# Reading an antibody interface on an anti-anti-sigma factor

The starting design is an antibody Fv whose heavy and light variable domains sit against two helical stretches and the adjoining loops of an anti-anti-sigma factor from Halomonas. The structures and binding changes described here are computational predictions, untested by measurement.

Target: MTRLLSLSQLSLKASQNTLCVTGDVGMDAAAELAAAGKKWLQATEQRDVAFDFNGVHKASSAVISVLFEWMRTCQSRSITVNAVTLSAPLERLALLSEIESLIHPPTLAR

Starting design: VH: EVQLVESGGGLVQPGRSLKLSCLASGSYFDIFGVKWIRQAPGKGLEWVASIYFFLNLKYYADTVKGRFTISRDNARNTLYLQMTSLRSEDTALYYCAALGYLDEEGVEVFWGPGTVVTVSS VL: EIVLTQSPTTMAASPGEKVTLNCLASSSRSSITWYQQKSGASPKLWIYGTSNLASGVPNRFSGSGSGTSYSLAISSMEAEDVATYYCLHSGFNQPRTFGAGTKLELK

Predicted structure:
């Protein structure tokens, strides 16, 4: 497990193919979090990754922005996102906003 | 307390335009998205348009596509529905419904009382 | 376009009765949202993601279903449950459609 970012209220760690976020993603920290994960995704040799946000207990637009920045980075590098784990508040947000199909990877294989 | 208020409705002739506003005020919150939903007199609910912030995604019902535009003032939590080429079948009470974050209560959906649009010659 | 067919159109129930309202989709859906609207009031989110109760919704309500067939159930009817209930399909990048509603009344 490699620490990629450690702030007073927020940490980002990489464990094999998984980026794990723990803590509060406030507006001040969101840009640093996005950049740290993007840097790891741009350097990784992994072709399949996962995002774990189960440790993020507050829903916010900042969290959604970080997640989509990482998903865009994966798309540009042809990295498959095979799982996105959301905390209960984040899953509630996804369901209420009807964006769950954009967040959770498609299950269809060709 | 969060308060959501629509405005800009009124009586207009067919072919004219109106711009509806949806203003969120009150308790501290962050708005993730808005739906515009309308209800003709004595009829059921009809979805009109949705916008999701930070995703820059907008969706419209087929009945209004090309005529209505949903938008946001980036400097404020104010949402708009620009309606052009209005028809009599657009006559309805127009609601905005917002998805927002309230500190202690988490993610919630709240509604305004609606604004009336009447399209008649 | 997805068509949602709600049945019955109108239903009456006595206090204490079990109530089931149906929503049939013309094609398979990932989930359905339910709204409650009382006469003269704005609609309220009631059930989202098929089975999750919105804030303030009494536990006597439940939602279920998959594929094309969905339902809202009330385990024991109360006078405050009198309203029109609408289902709405949930799907990103899809036209969204409300059902025509089921009006629930006291018997």
């Amino acid at each position: 497990m490699t620490r990629l970012l450690s702030l007073s209220q927020l940490s980002l760690k990489a464990s094999q193919n998984t980026l794990c976020v723990t803590g509060d993603v406030g507006m001040d920290a969101a840009a640093e979090l996005a950049a740290a994960g993007k840097k790891w995704l741009q350097a990784t040799e992994q072709r399949d990754v996962a995002f774990d946000f189960n440790g993020v207990h507050k829903a916010s637009s900042a969290v959604i922005s970080v997640l989509f920045e990482w998903m865009r980075t994966c798309q540009s590098r042809s990295i498959t996102v095979n799982a996105v784990t959301l905390s209960a508040p984040l899953e509630r947000l996804a369901l209420l906003s009807e964006i769950e199909s954009l967040i959770h990877p498609p299950t269809l294989a060709r | 307390e969060v308060q959501l208020v629509e405005s800009g409705g009124g009586l207009v002739q067919p072919g004219r335009s109106l711009k509806l506003s949806c203003l969120a005020s009150g308790s501290y919150f962050d708005i993730f998205g808005v739906k515009w939903i309308r209800q003709a007199p004595g009829k059921g609910l009809e979805w009109v348009a949705s916008i999701y912030f930070f995703l820059n995604l907008k969706y419209y019902a087929d009945t209004v596509k090309g005529r209505f535009t949903i938008s946001r003032d980036n400097a404020r939590n104010t949402l708009y529905l620009q309606m052009t080429s209005l028809r009599s079948e657009d006559t309805a009470l127009y609601y905005c419904a917002a998805l927002g974050y309230l500190d202690e209560e988490g993610v919630e959906v709240f509604w305004g009382p609606g604004t009336v649009v009447t399209v008649s010659s | 376009e997805i068509v949602l067919t709600q049945s019955p159109t109108t239903m009456a129930a006595s206090p204490g009765e079990k109530v089931t309202l149906n929503c049939l989709a013309s094609s398979s859906r990932s989930s359905i949202t339910w709204y409650q609207q009382k006469s003269g009031a704005s609609p309220k989110l009631w059930i989202y993601g098929t089975s999750n109760l919105a804030s303030g919704v009494p536990n006597r309500f439940s939602g279920s279903g998959s594929g094309t067939s969905y339902s809202l159930a009330i385990s024991s009817m109360e006078a405050e449950d009198v309203a029109t209930y609408y289902c709405l399909h949930s799907g990103f990048n899809q036209p969204r459609t409300f059902g025509a509603g089921t009006k629930l009344e006291l018997k």

Numbering runs sequentially along each chain rather than following an antibody scheme. Heavy Asp30 hydrogen-bonds to target Ser61, while heavy Phe32, Leu99 and Val107 cover a patch formed by target Leu93, Leu96 and Ser97. Heavy Lys35 and light Arg96 form salt bridges with target Glu98. Light Tyr48 lies against target Arg92, Leu95 and Leu96, and light Phe92 against target Ile99 and Leu102.

Each step mutates the working design, the best one so far, and is compared with it.

## 1. Heavy Phe32Trp and light Ser90Asn

The binder is changed by heavy Phe32Trp and light Ser90Asn, and what follows for predicted binding is impairment. In CDR-H1, Phe32 rests on target Ser60, Ser61 and Leu93; in CDR-L3, Ser90 meets target Glu98. Both replacements are larger, so crowding is plausible, but the variant has no reliable pose to inspect. The starting design stays.

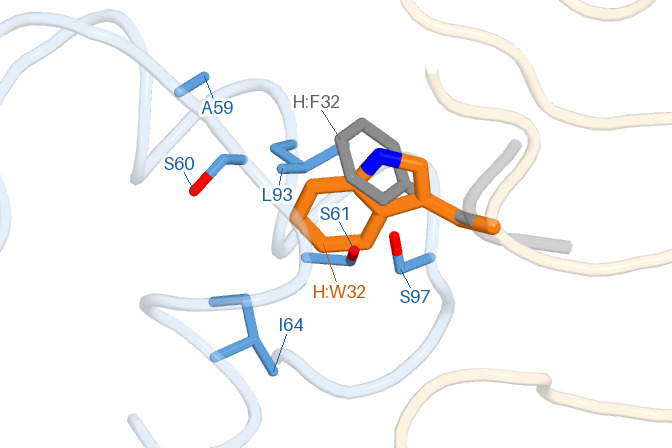
Heavy Phe32Trp near target Ser60, Ser61 and Leu93, with the old side chain gray, the new one orange and target residues blue. Only one of the repeated predictions is pictured each time, with dashes for its possible hydrogen bonds; the text counts only contacts that most of the models share.

## 2. Heavy Tyr52Trp

Against the target, the heavy Tyr52Trp form is predicted to perform on a par with the working design. This CDR-H2 tyrosine hydrogen-bonds to the backbone of target Ser97 and touches Ile99. Tryptophan keeps only the packing on Ser97, which heavy Phe54 now also reaches. The lost contacts appear dispensable or compensated, and Tyr52 stays.

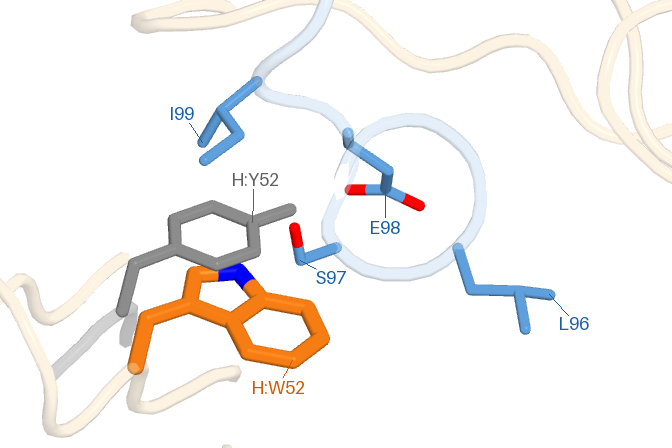
Heavy Tyr52Trp beside target Ser97 and Ile99.

## 3. Heavy Asp30Glu

By the model's reckoning, the heavy Asp30Glu variant is a stronger binder than the working design. Either acid at this CDR-H1 position hydrogen-bonds to target Ser61 and its backbone. Glutamate's extra methylene may allow a more comfortable geometry, though the contacts do not settle this: heavy Phe54 gains target Ser97, while heavy Phe32 and Tyr52 lose some interactions. Glu30 is carried forward.

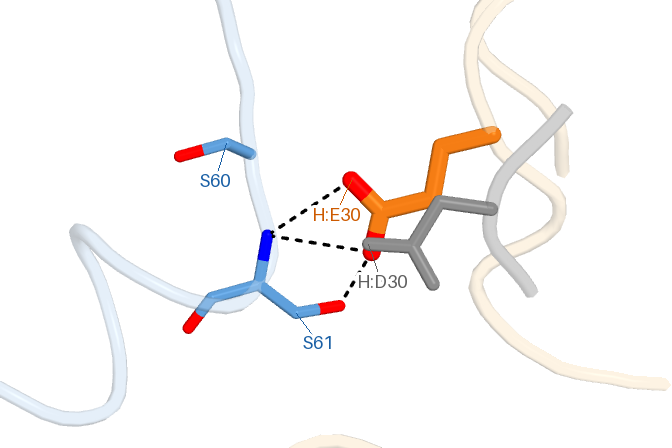
Heavy Asp30Glu beside target Ser60 and Ser61.

## 4. Heavy Glu105Ser and light Phe92Tyr

In the prediction, the variant with heavy Glu105Ser and light Phe92Tyr looks like neither a better nor a worse binder than the working design. Heavy position 105, in CDR-H3, has no lasting contact either way. In CDR-L3, tyrosine leans on target Leu102 just as phenylalanine does, so the added hydroxyl seems tolerated. Neither mutation is kept.

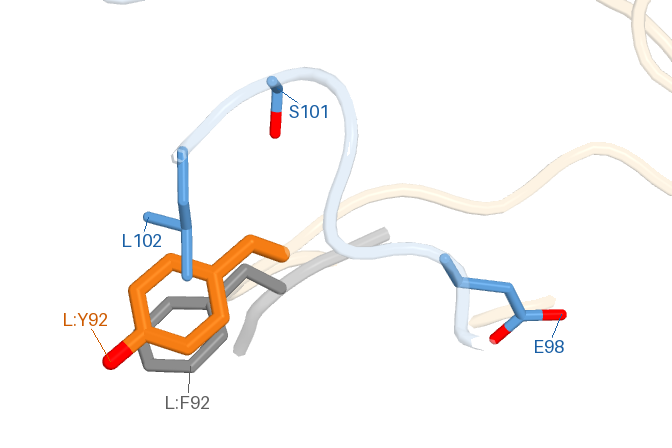
Light Phe92Tyr with target Glu98, Ser101 and Leu102.

## 5. Heavy Tyr101Ile and Glu105Ser, light Ser30Asn and Arg96His

Together, heavy Tyr101Ile and Glu105Ser with light Ser30Asn and Arg96His push predicted binding upward. In CDR-H3, Tyr101 only grazes target Lys58 and Ala59, whereas the compact, branched isoleucine settles against Ala59, Ser60 and Leu93. Light His96 replaces the salt bridge to target Glu98 with a hydrogen bond. Heavy Ser105 and light Asn30 merely brush target Pro89 and Ser101, respectively.

Nearby, heavy Phe29 gains target Lys58 and Ser60, while heavy Phe54 loses Ser97 and Ile99. Closer packing around the target loop is a reasonable explanation, but no mutation can be credited alone. All four enter the working design.

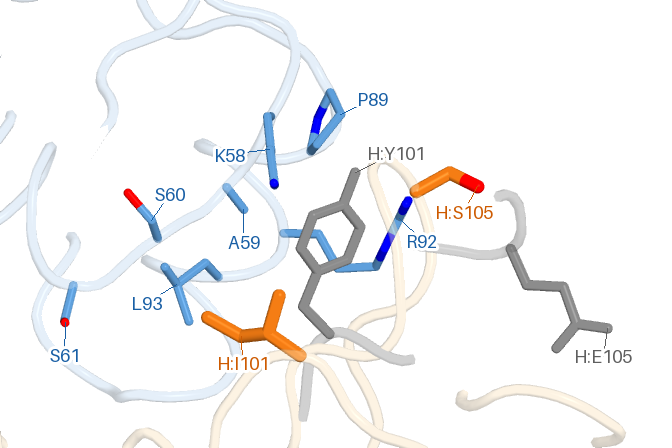
Heavy Tyr101Ile and Glu105Ser with target Ala59, Ser60, Pro89 and Leu93.

## 6. Heavy Glu30Leu and light Phe92Leu

The mutations are heavy Glu30Leu and light Phe92Leu, and the predicted consequence is severe impairment. No dependable pose emerges. Leucine cannot make Glu30's side-chain hydrogen bonds to target Ser61, and it offers less surface than the Phe92 ring, which now covers target Phe68, Ile99 and Leu102. Either loss could matter, and both mutations are dropped.

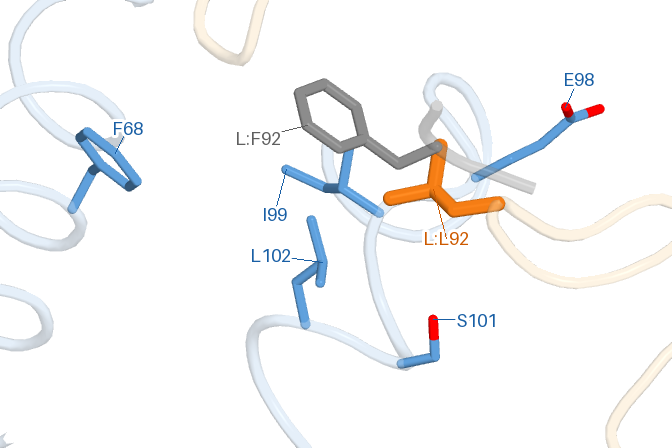
Light Phe92Leu with target Phe68, Ile99 and Leu102.

## 7. Heavy Glu108Gln and light Phe92Trp

The form carrying heavy Glu108Gln and light Phe92Trp is expected to perform far worse than the working design. Trp92 keeps the backbone hydrogen bond to target Glu98 and the packing on Ile99 and Leu102, but loses Phe68. In CDR-H3, Gln108 skims target Leu96, where glutamate has no regular contact. CDR-H1 loses packing on target Ser60 and Ser61, despite gains elsewhere. The bulkier ring or the missing charge may unsettle the fit. Neither is kept.

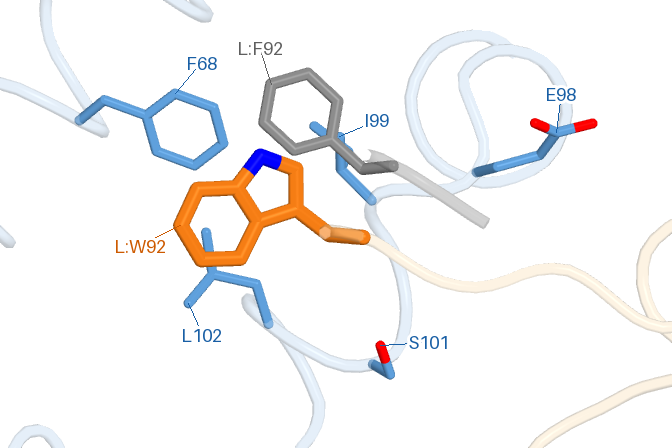
Light Phe92Trp with target Phe68, Glu98, Ile99 and Leu102.

## 8. Heavy Phe32Leu, Leu99Gly and Ile101Ala, light Asn30Gly

As modelled, the variant with heavy Phe32Leu, Leu99Gly and Ile101Ala plus light Asn30Gly is a much weaker binder than the working design. The three original heavy side chains converge on target Leu93, while light Asn30 is peripheral. Shrinking them together probably hollows out the hydrophobic center, although the pose is too uncertain to show it. The set is discarded.

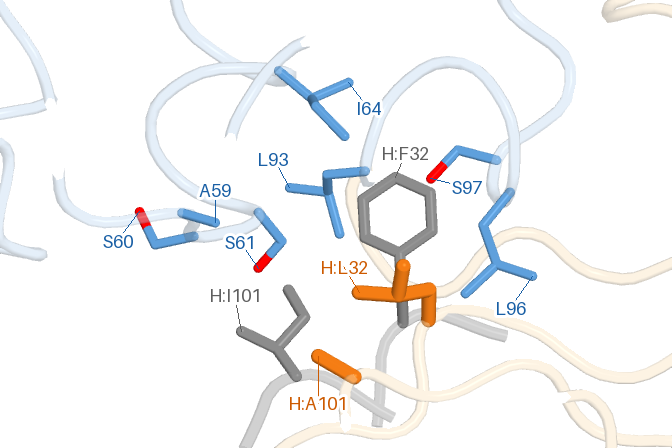
Heavy Phe32Leu and Ile101Ala with target Ala59, Ile64, Leu93 and Ser97.

## 9. Heavy Leu99Trp and Val107Tyr

The heavy Leu99Trp and Val107Tyr variant looks, in the model, like a far worse binder than the working design. The original CDR-H3 pair covers target Arg92, Leu93, Leu96 and Ser97. Trp99 instead hydrogen-bonds to the Leu96 backbone and meets Glu98, while Tyr107 retains only Leu96. The pose shifts, and heavy Phe29 leaves target Lys58 and Ser60. Two large rings apparently overfill this space, so Leu99 and Val107 stay.

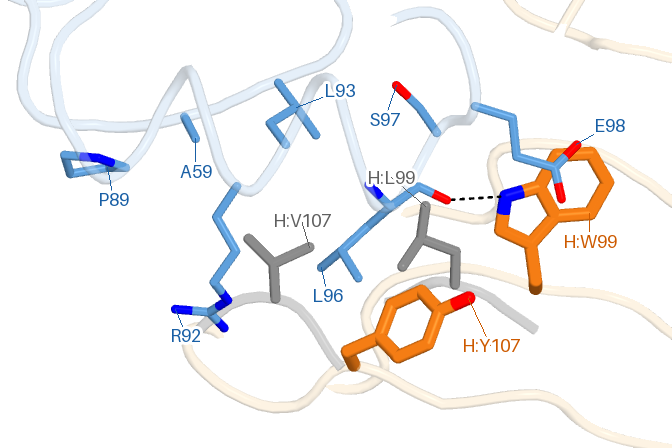
Heavy Leu99Trp and Val107Tyr with target Arg92, Leu93, Leu96 and Glu98.

## 10. Heavy Phe29Leu and Glu108Lys, light Tyr48Phe and Leu88Thr

Heavy Phe29Leu and Glu108Lys with light Tyr48Phe and Leu88Thr push computed binding sharply downward. Leu29 loses the ring's hold on target Lys58 and Ser60, and Lys108 reverses a charge while only grazing target Leu96. In the light framework, Phe48 preserves packing on target Leu95 and Leu96; light position 88 has no steady contact either way. Lost CDR-H1 packing is one suspect. Removing Glu108 is another, since step 7 also does so. Nothing is kept.

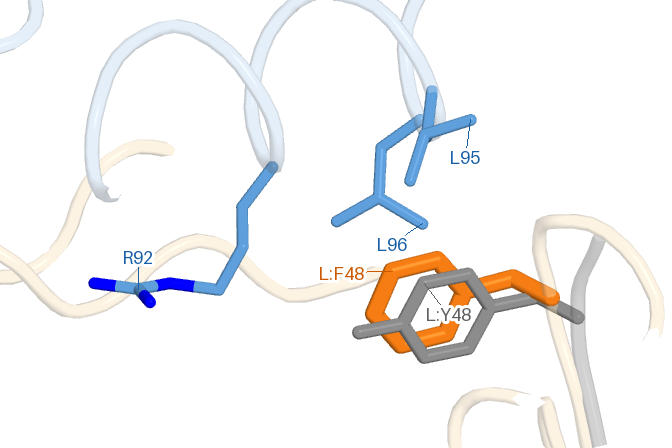
Light Tyr48Phe with target Arg92, Leu95 and Leu96.

## 11. Heavy Ile101Pro and Ser105Val, light Tyr48Asp and Phe92Tyr

The binder receives heavy Ile101Pro and Ser105Val with light Tyr48Asp and Phe92Tyr, and the forecast for binding is heavy impairment. Without a trustworthy pose, we can only reason from chemistry. Proline constrains CDR-H3 where Ile101 meets target Ala59, Ser60 and Leu93, and aspartate puts a short, charged group beside target Leu95 and Leu96. Val105 is at a marginal position, and Tyr92 appears tolerated in step 4, making them weaker suspects. The working design stands.

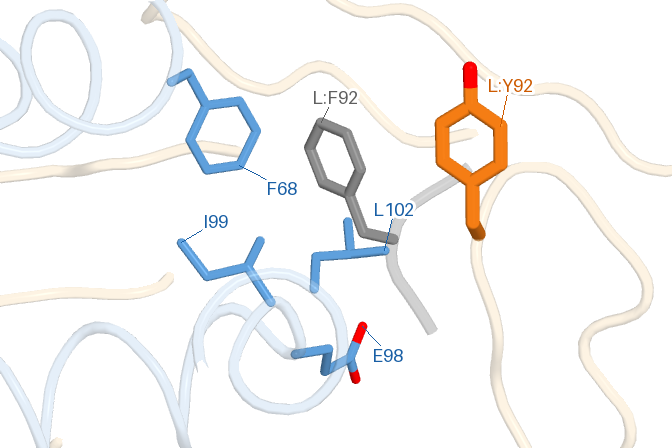
Light Phe92Tyr, laid onto the earlier design's pose, with target Phe68, Ile99 and Leu102.

## 12. Heavy Gly33Asn and light Ser31Tyr

Against the target, the form with heavy Gly33Asn and light Ser31Tyr is predicted to perform better than the working design. Neither original residue touches the target consistently. In CDR-L1, Tyr31 now lies on target Leu95 and hydrogen-bonds to Glu100: a ring with a polar tip suits a leucine beside an acid. In CDR-H1, Asn33 just reaches target Ser97, and Glu30 loses packing on Ser60. Tyrosine is the likelier contributor, though it is not tested alone. Both mutations are carried forward.

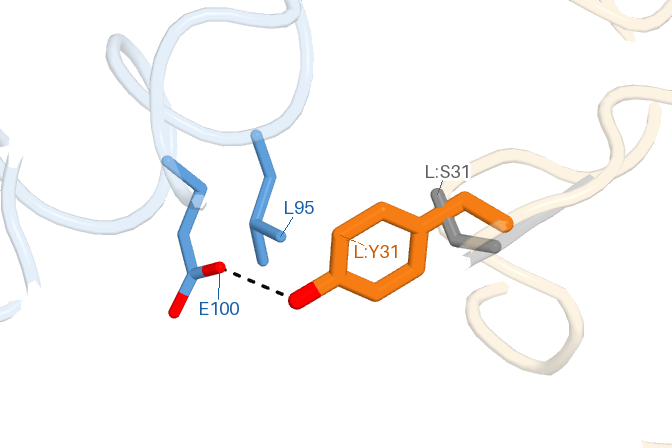
Light Ser31Tyr with target Leu95 and Glu100.

## 13. Heavy Phe54Pro and light Tyr48His

By the model's reckoning, the heavy Phe54Pro and light Tyr48His variant is a far weaker binder than the working design. Phe54, in CDR-H2, covers target Ser61, Ile64 and Phe68; proline removes that ring and restricts the backbone. Histidine is a smaller, more polar partner for target Leu95 and Leu96. Either could explain the absence of a convincing pose, and both are dropped.

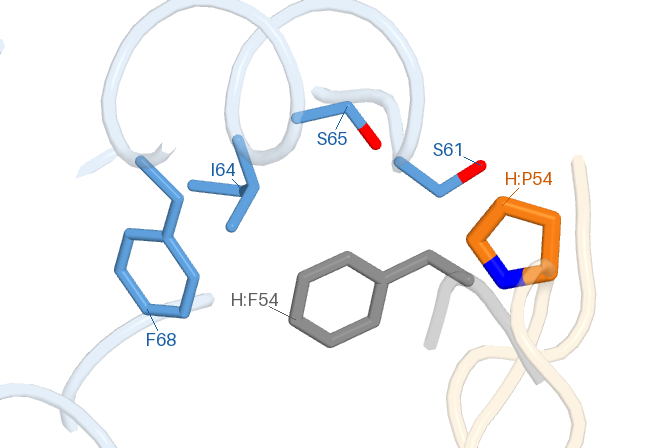
Heavy Phe54Pro, laid onto the earlier design's pose, with target Ser61, Ile64 and Phe68.

## 14. Heavy Phe32Leu

The heavy Phe32Leu variant looks like a worse binder than the working design in the prediction. Phenylalanine spans both target stretches, touching Ser61 and Ile64 on one, Leu93 and Ser97 on the other. Leucine retains only Ser61 and Leu93. Heavy Tyr52 also lets go of target Ser97, and a new salt bridge from heavy Glu104 to target Lys58 does not compensate. This lone mutation suggests that the ring's reach matters beyond simple hydrophobicity. Phe32 stays.

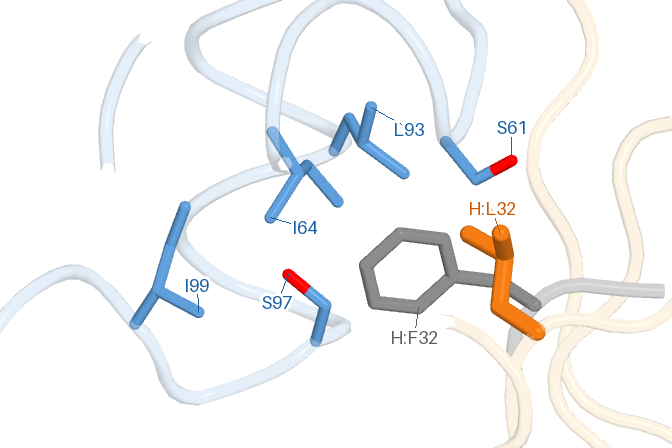
Heavy Phe32Leu with target Ser61, Ile64, Leu93 and Ser97.

## 15. Heavy Phe29Tyr, Glu30Leu, Phe32Gly and Leu99Gln

In combination, heavy Phe29Tyr, Glu30Leu, Phe32Gly and Leu99Gln drive predicted binding steeply downward. Tyr29 is a conservative change, but the others remove the acid facing target Ser61, delete the central ring and put a polar amide beside target Leu96. No credible pose remains to separate their effects. All are discarded.

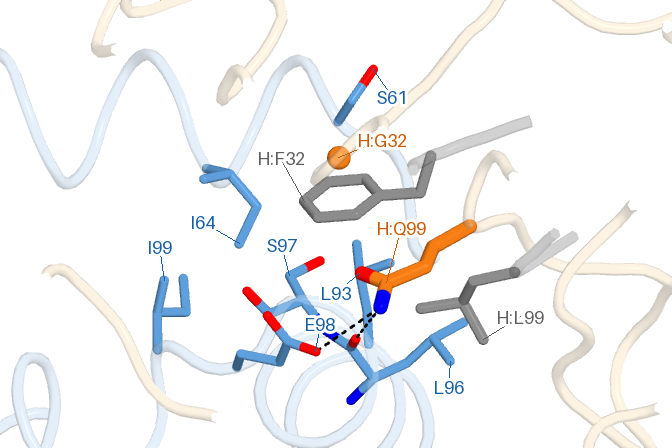
Heavy Leu99Gln and Phe32Gly with target Ser61, Ile64, Leu93 and Leu96.

## 16. Heavy Phe32Ile and light Tyr48Glu

The binder is changed by heavy Phe32Ile and light Tyr48Glu, and the expected result is impaired binding. Like leucine, Ile32 keeps target Ser61 and Leu93 but misses Ile64 and Ser97. Glu48 still touches target Leu95 and Leu96 and adds a salt bridge to Arg92, while heavy Glu104 again pairs with target Lys58. The resemblance to step 14 points to the missing Phe32 ring, though Glu48 may contribute. Neither mutation is kept.

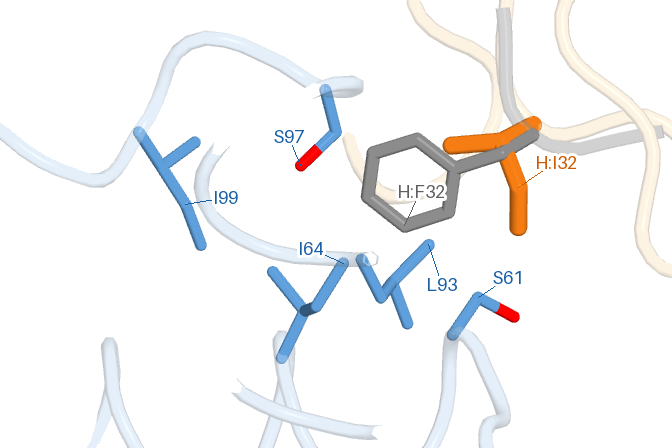
Heavy Phe32Ile with target Ser61, Ile64, Leu93 and Ser97.

## What this target wants from a binder

The best design comes from step 12 and is predicted to bind far better than the start, with a confidently modelled interface. It carries heavy Asp30Glu, Gly33Asn, Tyr101Ile and Glu105Ser, and light Ser30Asn, Ser31Tyr and Arg96His.

Final design: VH: EVQLVESGGGLVQPGRSLKLSCLASGSYFEIFNVKWIRQAPGKGLEWVASIYFFLNLKYYADTVKGRFTISRDNARNTLYLQMTSLRSEDTALYYCAALGILDESGVEVFWGPGTVVTVSS VL: EIVLTQSPTTMAASPGEKVTLNCLASSSRNYITWYQQKSGASPKLWIYGTSNLASGVPNRFSGSGSGTSYSLAISSMEAEDVATYYCLHSGFNQPHTFGAGTKLELK

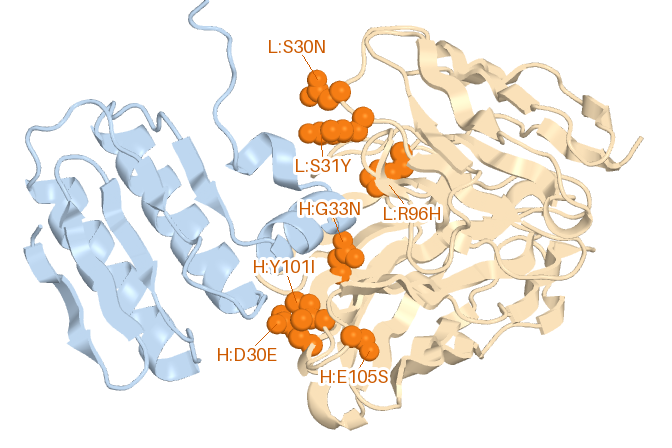
The whole final complex, with the target pale blue, the binder pale orange and side chains that differ from the start as orange spheres.

The predictions favor a closely fitted hydrophobic center: phenylalanine at heavy 32 bridging target Ile64 and Leu93, with moderate aliphatic side chains at heavy 99, 101 and 107 around target Leu93 and Leu96. Rings surround it, with heavy Phe29 on the target's Lys58–Ser60 loop, heavy Phe54 on Ile64 and Phe68, light Tyr48 on Leu95 and Leu96, and light Phe92 on Ile99 and Leu102.

For polar partners, they favor glutamate at heavy 30 facing target Ser61, tyrosine at light 31 reaching target Glu100, and heavy Lys35 with light Ser90 and His96 around target Glu98. Only the preferences at heavy 30 and 32 rest on single mutations; the rest are inferred from combinations and contacts.

The predictions argue against shrinking or overfilling the center, putting proline in contacting loops, replacing heavy Glu30 with a hydrophobe, and giving up aromatic packing for a salt bridge at the edge.